# Fitting a nanobody to the helices of RelB

The site in question on the addiction module antitoxin RelB, from the Parcubacteria group, mixes two kinds of chemistry. Its helices present aliphatic side chains and prolines right beside arginines, and a neighbouring strand adds a glutamate and a tyrosine. A binder has to cover nonpolar surface without leaving those polar groups buried and unpaired. All structures and outcomes here are computed predictions of the interface, not measurements.

The target, possibly one domain of the protein: MALSEFATEYSPIVVTRDIPALDTFWRKAVRSAIKEKLMTQPDVFGSPLRQSLKGFWKLRVGDYRVVYKTRGRKVTIFAILHRERIYQEMQKRMIV

The starting nanobody: QVQLQESGGGLVQPGGSLRLSCAASGSSINQKTWGWYRQVPGKERELVATITDGGMRFFADSARGRFTISRGNAKNTVYLQMNNLKPEDTAVYYCWSNRHPWDDDETWGQGTQVTVSS

Modelled complex:
């Protein structure tokens, strides 16, 4: 490959809760956005989160947000949630 | 196709320990996430613990601090170490795995009974 892509890793709760909760349309839309934006330029397409979630980033996909962190060439997905649920749910997940 | 086989269940006294094993067999074993669920009769299955191929772990509140999850060297085996067992841990424990997070490609074992009683 001419350029290195970022690898993705998914938090177990994203695998067991967030992805199964998406309908067919949003599963495809979010999956494509992760591939095209986070696996290529995660610092360009996303925005940093603030306050209790400082250090995390978000990618907007319609009304959904993909919460992630990037270390080296790896993007770790911590949540795929409706925009209204991000802070509350991420705070619960960070306690665990 | 992949098949999961649990072992290690049984009867144990409160405060005791059990180690559950899950062995995967079949072709193209490249599951990305492994885990354990449990089910008490009349209730929904609940997640107990999960581990990714990268070693990231998650535990339900009821398991945290008492249970650990690990993978075998060949990555075809997942273990659940359960310590300080309580009567409320009594359930059928199911091994679970997922090949790819975006596909509905999950596999379940047949379950192994864990009974904690004095």
């Amino acid at each position: 490959m001419a350029l290195s892509e970022f690898a993705t890793e998914y938090s177990p709760i994203v695998v067991t809760r967030d992805i199964p909760a998406l309908d067919t349309f949003w599963r495809k839309a979010v999956r494509s956005a992760i591939k095209e934006k986070l696996m290529t330029q995660p610092d360009v397409f996303g925005s940093p989160l603030r306050q209790s979630l400082k250090g995390f980033w978000k990618l907007r996909v319609g009304d959904y947000r993909v919460v992630y962190k990037t270390r080296g060439r790896k993007v770790t997905i911590f949540a795929i949630l409706h925009r209204e649920r991000i802070y509350q749910e991420m705070q619960k997940r960070m306690i665990v | 196709q992949v098949q999961l086989q649990e072992s290690g269940g049984g009867l144990v006294q409160p405060g005791g320990s059990l180690r559950l094993s899950c062995a995967a067999s079949g072709s193209s074993i490249n599951q990305k996430t492994w885990g354990w669920y449990r089910q008490v009769p009349g209730k929904e299955r609940e997640l107990v613990a999960t581990i990714t191929d990268g070693g990231m772990r998650f535990f339900a509140d009821s398991a945290r601090g008492r249970f650990t999850i690990s993978r075998g060297n060949a990555k075809n085996t997942v273990y659940l170490q359960m310590n300080n067992l309580k009567p409320e841990d009594t359930a059928v424990y199911y091994c679970w795995s997922n090949r790819h997070p975006w596909d509905d490609d999950e596999t379940w074992g047949q379950g192994t009974q864990v009974t904690v009683s004095s």

Numbering runs sequentially along each chain and follows no antibody scheme. Every replacement is in the binder.

## 1. W102Y

W102 in CDR3 lies against target Y10, I19, R27, V30, R31, I34 and I80, hydrogen bonding to Y10 and, through a backbone interaction, to R27. With tyrosine here, the predicted effect is negative. The Y10 bond survives and binder H100 gains one to target R31, but the R27 bond and the contacts with V30, I34 and I80 disappear. The smaller ring probably cannot fill this nonpolar pocket.

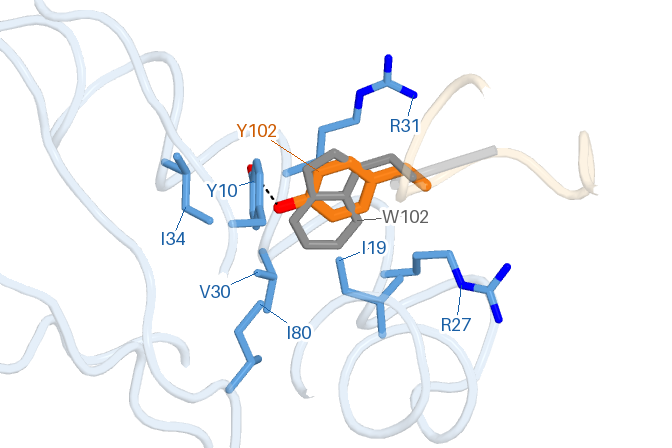
W102Y, with the old side chain gray, the new one orange, and target residues including Y10, V30, I34 and I80 blue. Here and below, any dashes link polar atoms that lie close in one sampled model; the text counts only contacts that most of the models share.

## 2. M56I and P101R

M56 in CDR2 stretches across target E9, S11, P12 and T76, while P101 in CDR3 rests on target Y10 and V15. This mutant comes out far behind in the prediction, with no reliable docking. Losing proline may loosen the loop, though the two replacements cannot be separated.

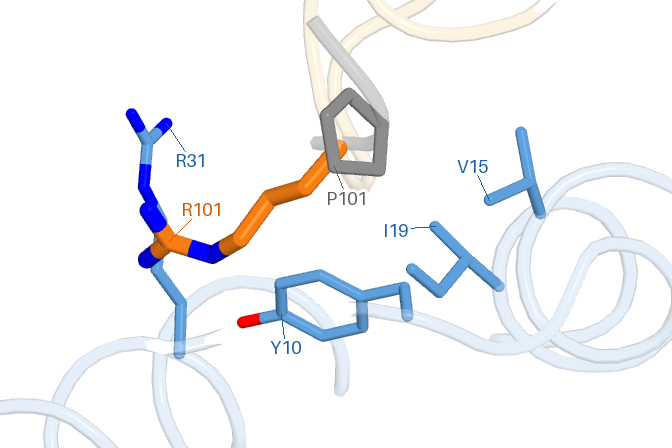
P101R, overlaid on the earlier design's pose, near target Y10, V15, I19 and R31.

## 3. W96F and P101E

Both positions are in CDR3, where W96 meets target T16 and P101 meets Y10 and V15. The pair is predicted to be strongly deleterious, and the binder's placement becomes uncertain. A smaller aromatic, a charge beside nonpolar surface or a more flexible backbone could each contribute.

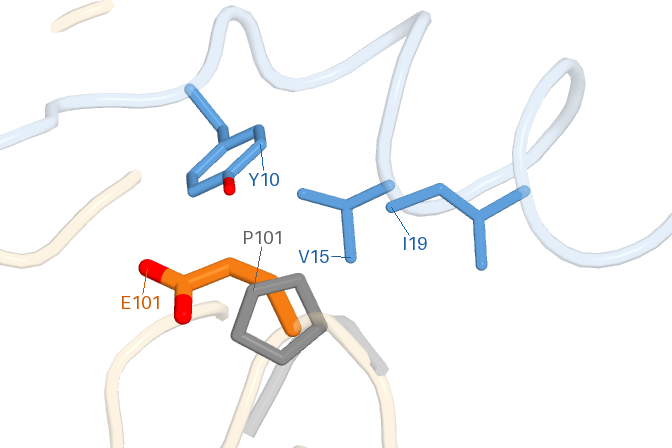
P101E beside target Y10, V15 and I19.

## 4. T33Q and P101E

T33 in CDR1 only grazes target V15, which P101 also touches along with Y10. The predicted effect is strongly negative, and again no dependable complex emerges. Proline loss is common to the last three mutants, making it a suspect, though it has not been isolated.

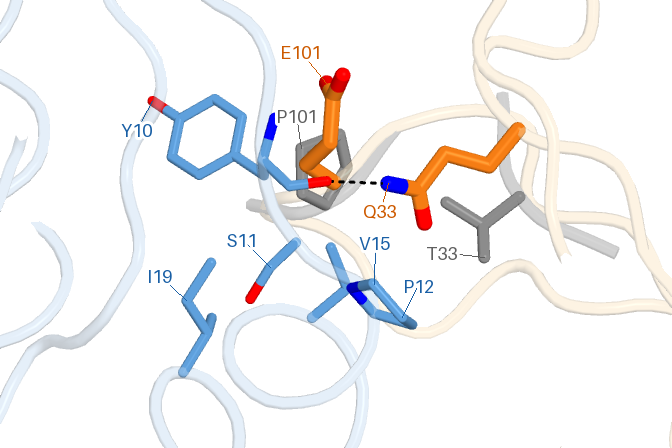
P101E and T33Q with target Y10, S11, P12, V15 and I19.

## 5. G54L

G54 in CDR2 makes marginal contact with target E9. The leucine mutant falls behind in the prediction. Its side chain does reach E9, but a hydrocarbon is a poor partner for a carboxylate, and the loop may need glycine's backbone freedom.

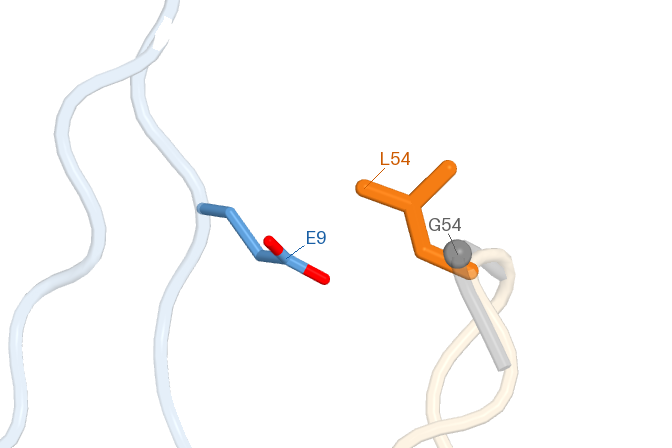
G54L next to target E9.

## 6. T33V and D104L

T33 sits at the edge of target V15, and D104 in CDR3 forms a salt bridge with target R27. Together the replacements are predicted to be beneficial, and this mutant becomes the best design so far. V33 now presses against V15, and L104 against P20 and R27, while binder P101 loses contact with target Y10. The added nonpolar contact seems to outweigh the salt bridge, although neither replacement can take the credit alone.

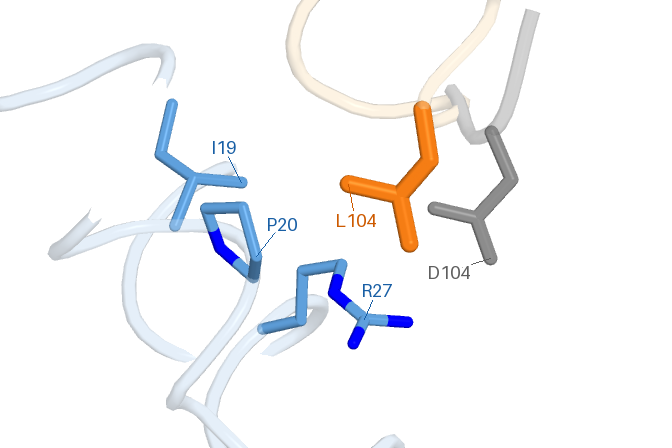
D104L with target I19, P20 and R27.

## 7. R57T

R57 in CDR2 just brushes target P12. Threonine is predicted to be deleterious relative to the best design so far. It touches P12 just as lightly, so the contacts do not explain the loss.

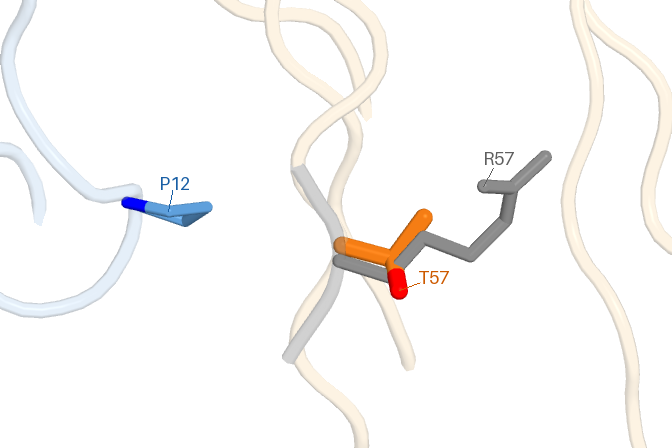
R57T near target P12.

## 8. H100G

H100 in CDR3 has no persistent contact with the target. The glycine mutant comes out far behind in the prediction. Glycine makes no steady contact either, and binder P101 regains target Y10. The cost may therefore be internal, with histidine helping to shape the loop that presents W102.

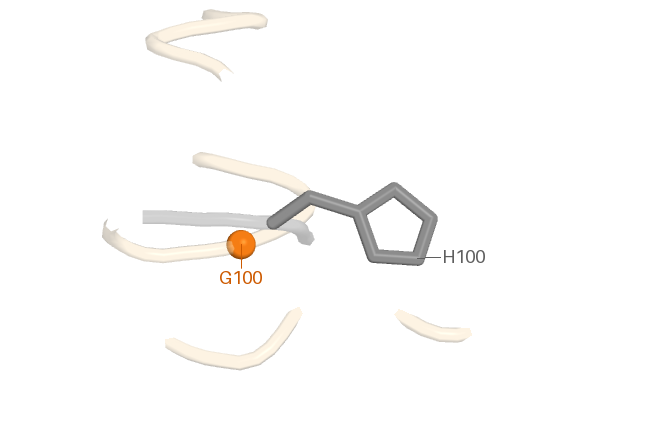
H100G, with no target residue close enough to draw.

## 9. M56I and W96Y

In the best design so far, M56 touches target E9, S11 and P12, and W96 touches T16. The predicted effect of replacing both is strongly negative. I56 keeps E9 and P12 but loses S11, while Y96 still meets T16. A shorter, branched chain may follow this surface less well than methionine, but the smaller ring at 96 could matter as much.

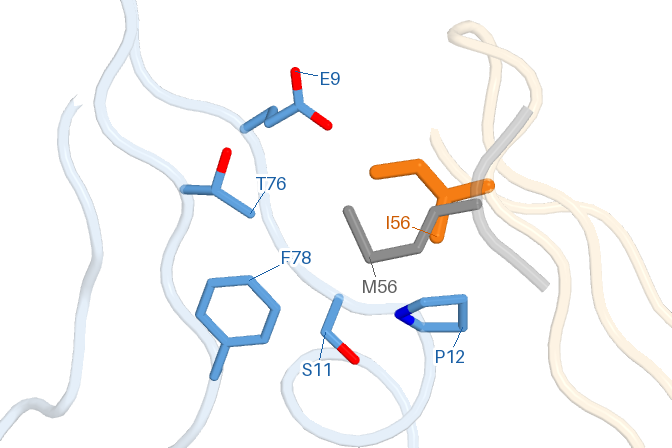
M56I with target E9, S11, P12, T76 and F78.

## 10. L104A

L104 lies against target P20 and R27. Trimming it to alanine is predicted to be deleterious. A104 holds neither contact, which suggests that leucine contributes through its own nonpolar bulk, and that simply lacking aspartate is not enough.

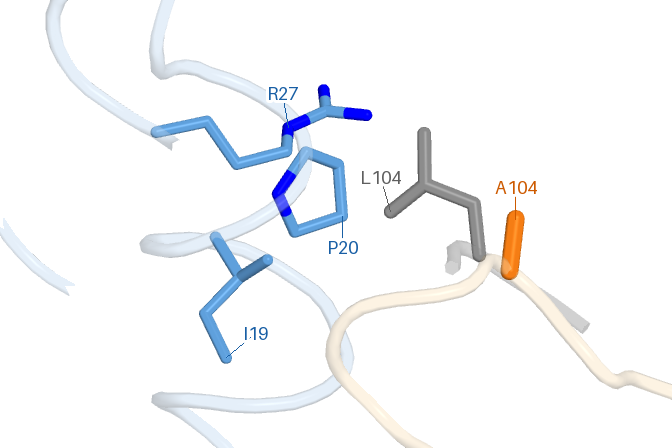
L104A opposite target I19, P20 and R27.

## 11. G54N

G54, on the fringe of target E9, now becomes asparagine. The mutant comes out behind in the prediction, even though N54 hydrogen bonds to E9. With polar and nonpolar side chains both losing, a backbone preference for glycine is the simpler explanation.

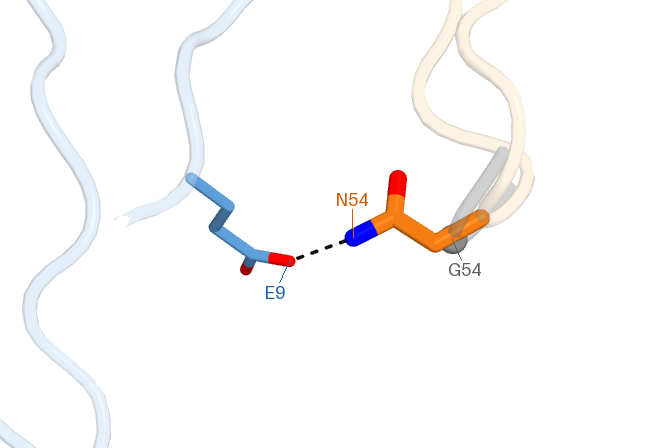
G54N alongside target E9.

## 12. F58N

F58 in CDR2 covers target P12 and I13. Asparagine comes out ahead in the prediction and is carried forward with V33 and L104 in the best design so far. N58 touches the same residues, so the contacts give no clear reason. Perhaps a compact polar group suits this spot better than a bulky ring.

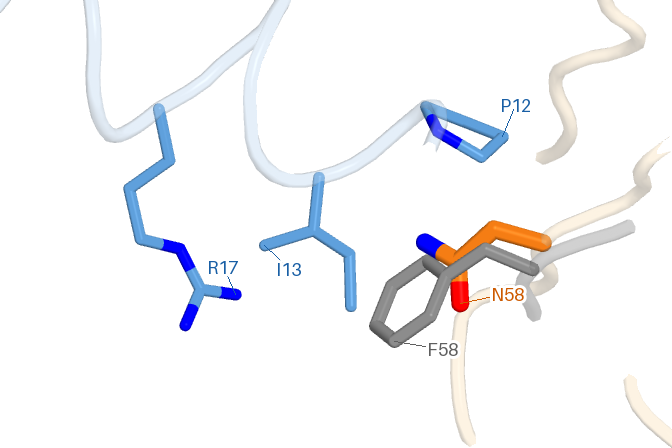
F58N with target P12, I13 and R17.

## 13. W34M and N98L

W34 in CDR1 has no lasting target contact, whereas N98 in CDR3 lies against target V15. Here the predicted effect is negative. M34 stays clear of the target and L98 keeps V15, but binder L104 loses a contact it has by now made with target I19. Either replacement might shift CDR3, since position 34 normally supports the antibody core.

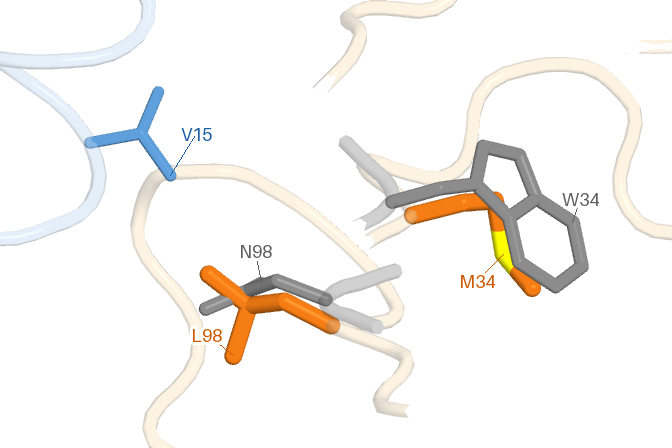
N98L and W34M, with target V15.

## 14. T52V and W96T

T52 in CDR2 contacts target P12, and W96 contacts T16. This combination is predicted to be strongly deleterious, leaving no trustworthy binding orientation. Valine keeps threonine's shape but drops its hydroxyl, while threonine at 96 removes an entire indole. The latter looks more disruptive, though that is untested.

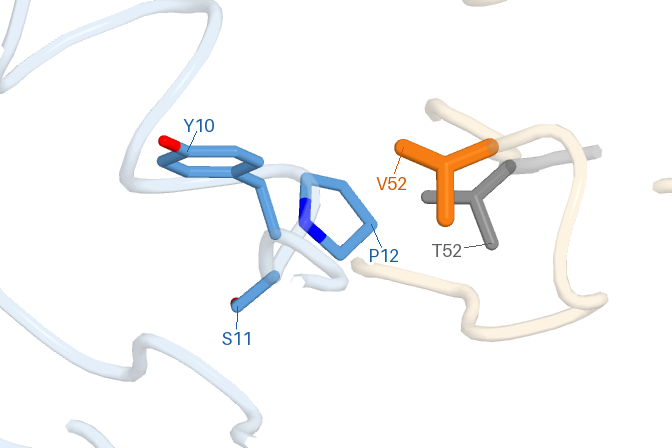
T52V near target Y10, S11 and P12.

## 15. G54A and P101L

G54 skims target E9, and P101 rests on V15. The mutant lands far behind in the prediction, which cannot settle on a complex. Leucine is chemically compatible with valine, so altered backbone preferences at one or both positions are a plausible cause.

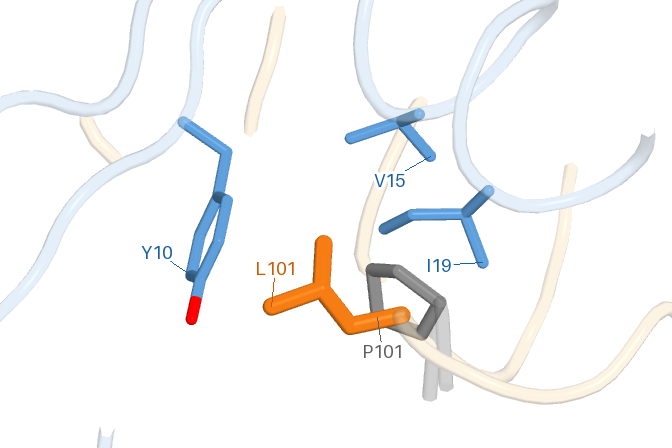
P101L with target Y10, V15 and I19.

## 16. P101T

P101, against target V15, is now replaced by itself. The predicted effect is strongly negative, and reliable docking is again lost. Removing proline is thus sufficient here, and every substitute tried, whether charged, polar or nonpolar, accompanies the same collapse. Its ring probably holds CDR3 in the shape that seats W102.

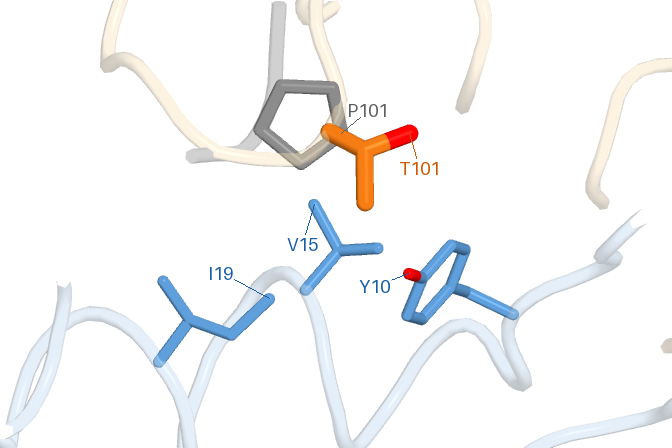
P101T with target Y10, V15 and I19.

## 17. R57L and N98Y

R57 lightly touches target P12, and N98 sits against V15. The pair is predicted to be strongly deleterious. L57 and Y98 keep the same partners, so the contacts leave the result unexplained. Position 98 may have little room, consistent with the leucine mutant, but replacing R57 has already proved costly on its own.

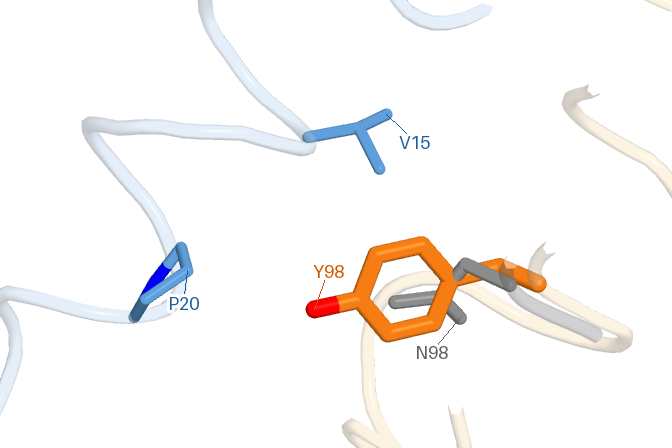
N98Y with target V15 and P20.

## What this target wants

The best design overall is mutant 12, carrying T33V, F58N and D104L. It comes out far ahead of the start in the prediction, with a modelled interface of moderate confidence.

Its sequence: QVQLQESGGGLVQPGGSLRLSCAASGSSINQKVWGWYRQVPGKERELVATITDGGMRNFADSARGRFTISRGNAKNTVYLQMNNLKPEDTAVYYCWSNRHPWDLDETWGQGTQVTVSS

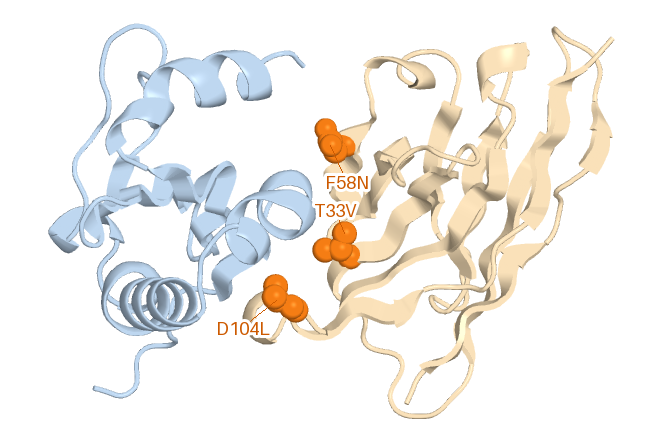
The final complex, with the target pale blue, the binder pale orange and the side chains that differ from the start as orange spheres.

The predictions favor an interface centred on CDR3. Binder W102 fills the pocket lined by target I19, V30, I34 and I80 and hydrogen bonds to Y10, while binder D103, never varied, pairs with target R31. P101 and H100 appear to maintain the loop's shape. Around this centre, the favored design has leucine at 104 against target I19, P20 and R27, and valine at 33 against V15.

In CDR2, binder T52, M56 and N58 surround target P12, with methionine also reaching E9, S11 and T76, and asparagine preferred to phenylalanine at 58. Keeping T52, M56, W96 (against target T16) and N98 (against V15) is the cautious choice, although their replacements were only tried in pairs.

The predictions argue against shrinking binder W102 or L104, replacing P101, or stripping H100 to glycine. They also discourage changing G54 or R57, despite their slight contact with the target. A new contact or hydrogen bond does not by itself raise predicted affinity, and residues that hardly meet RelB can still matter.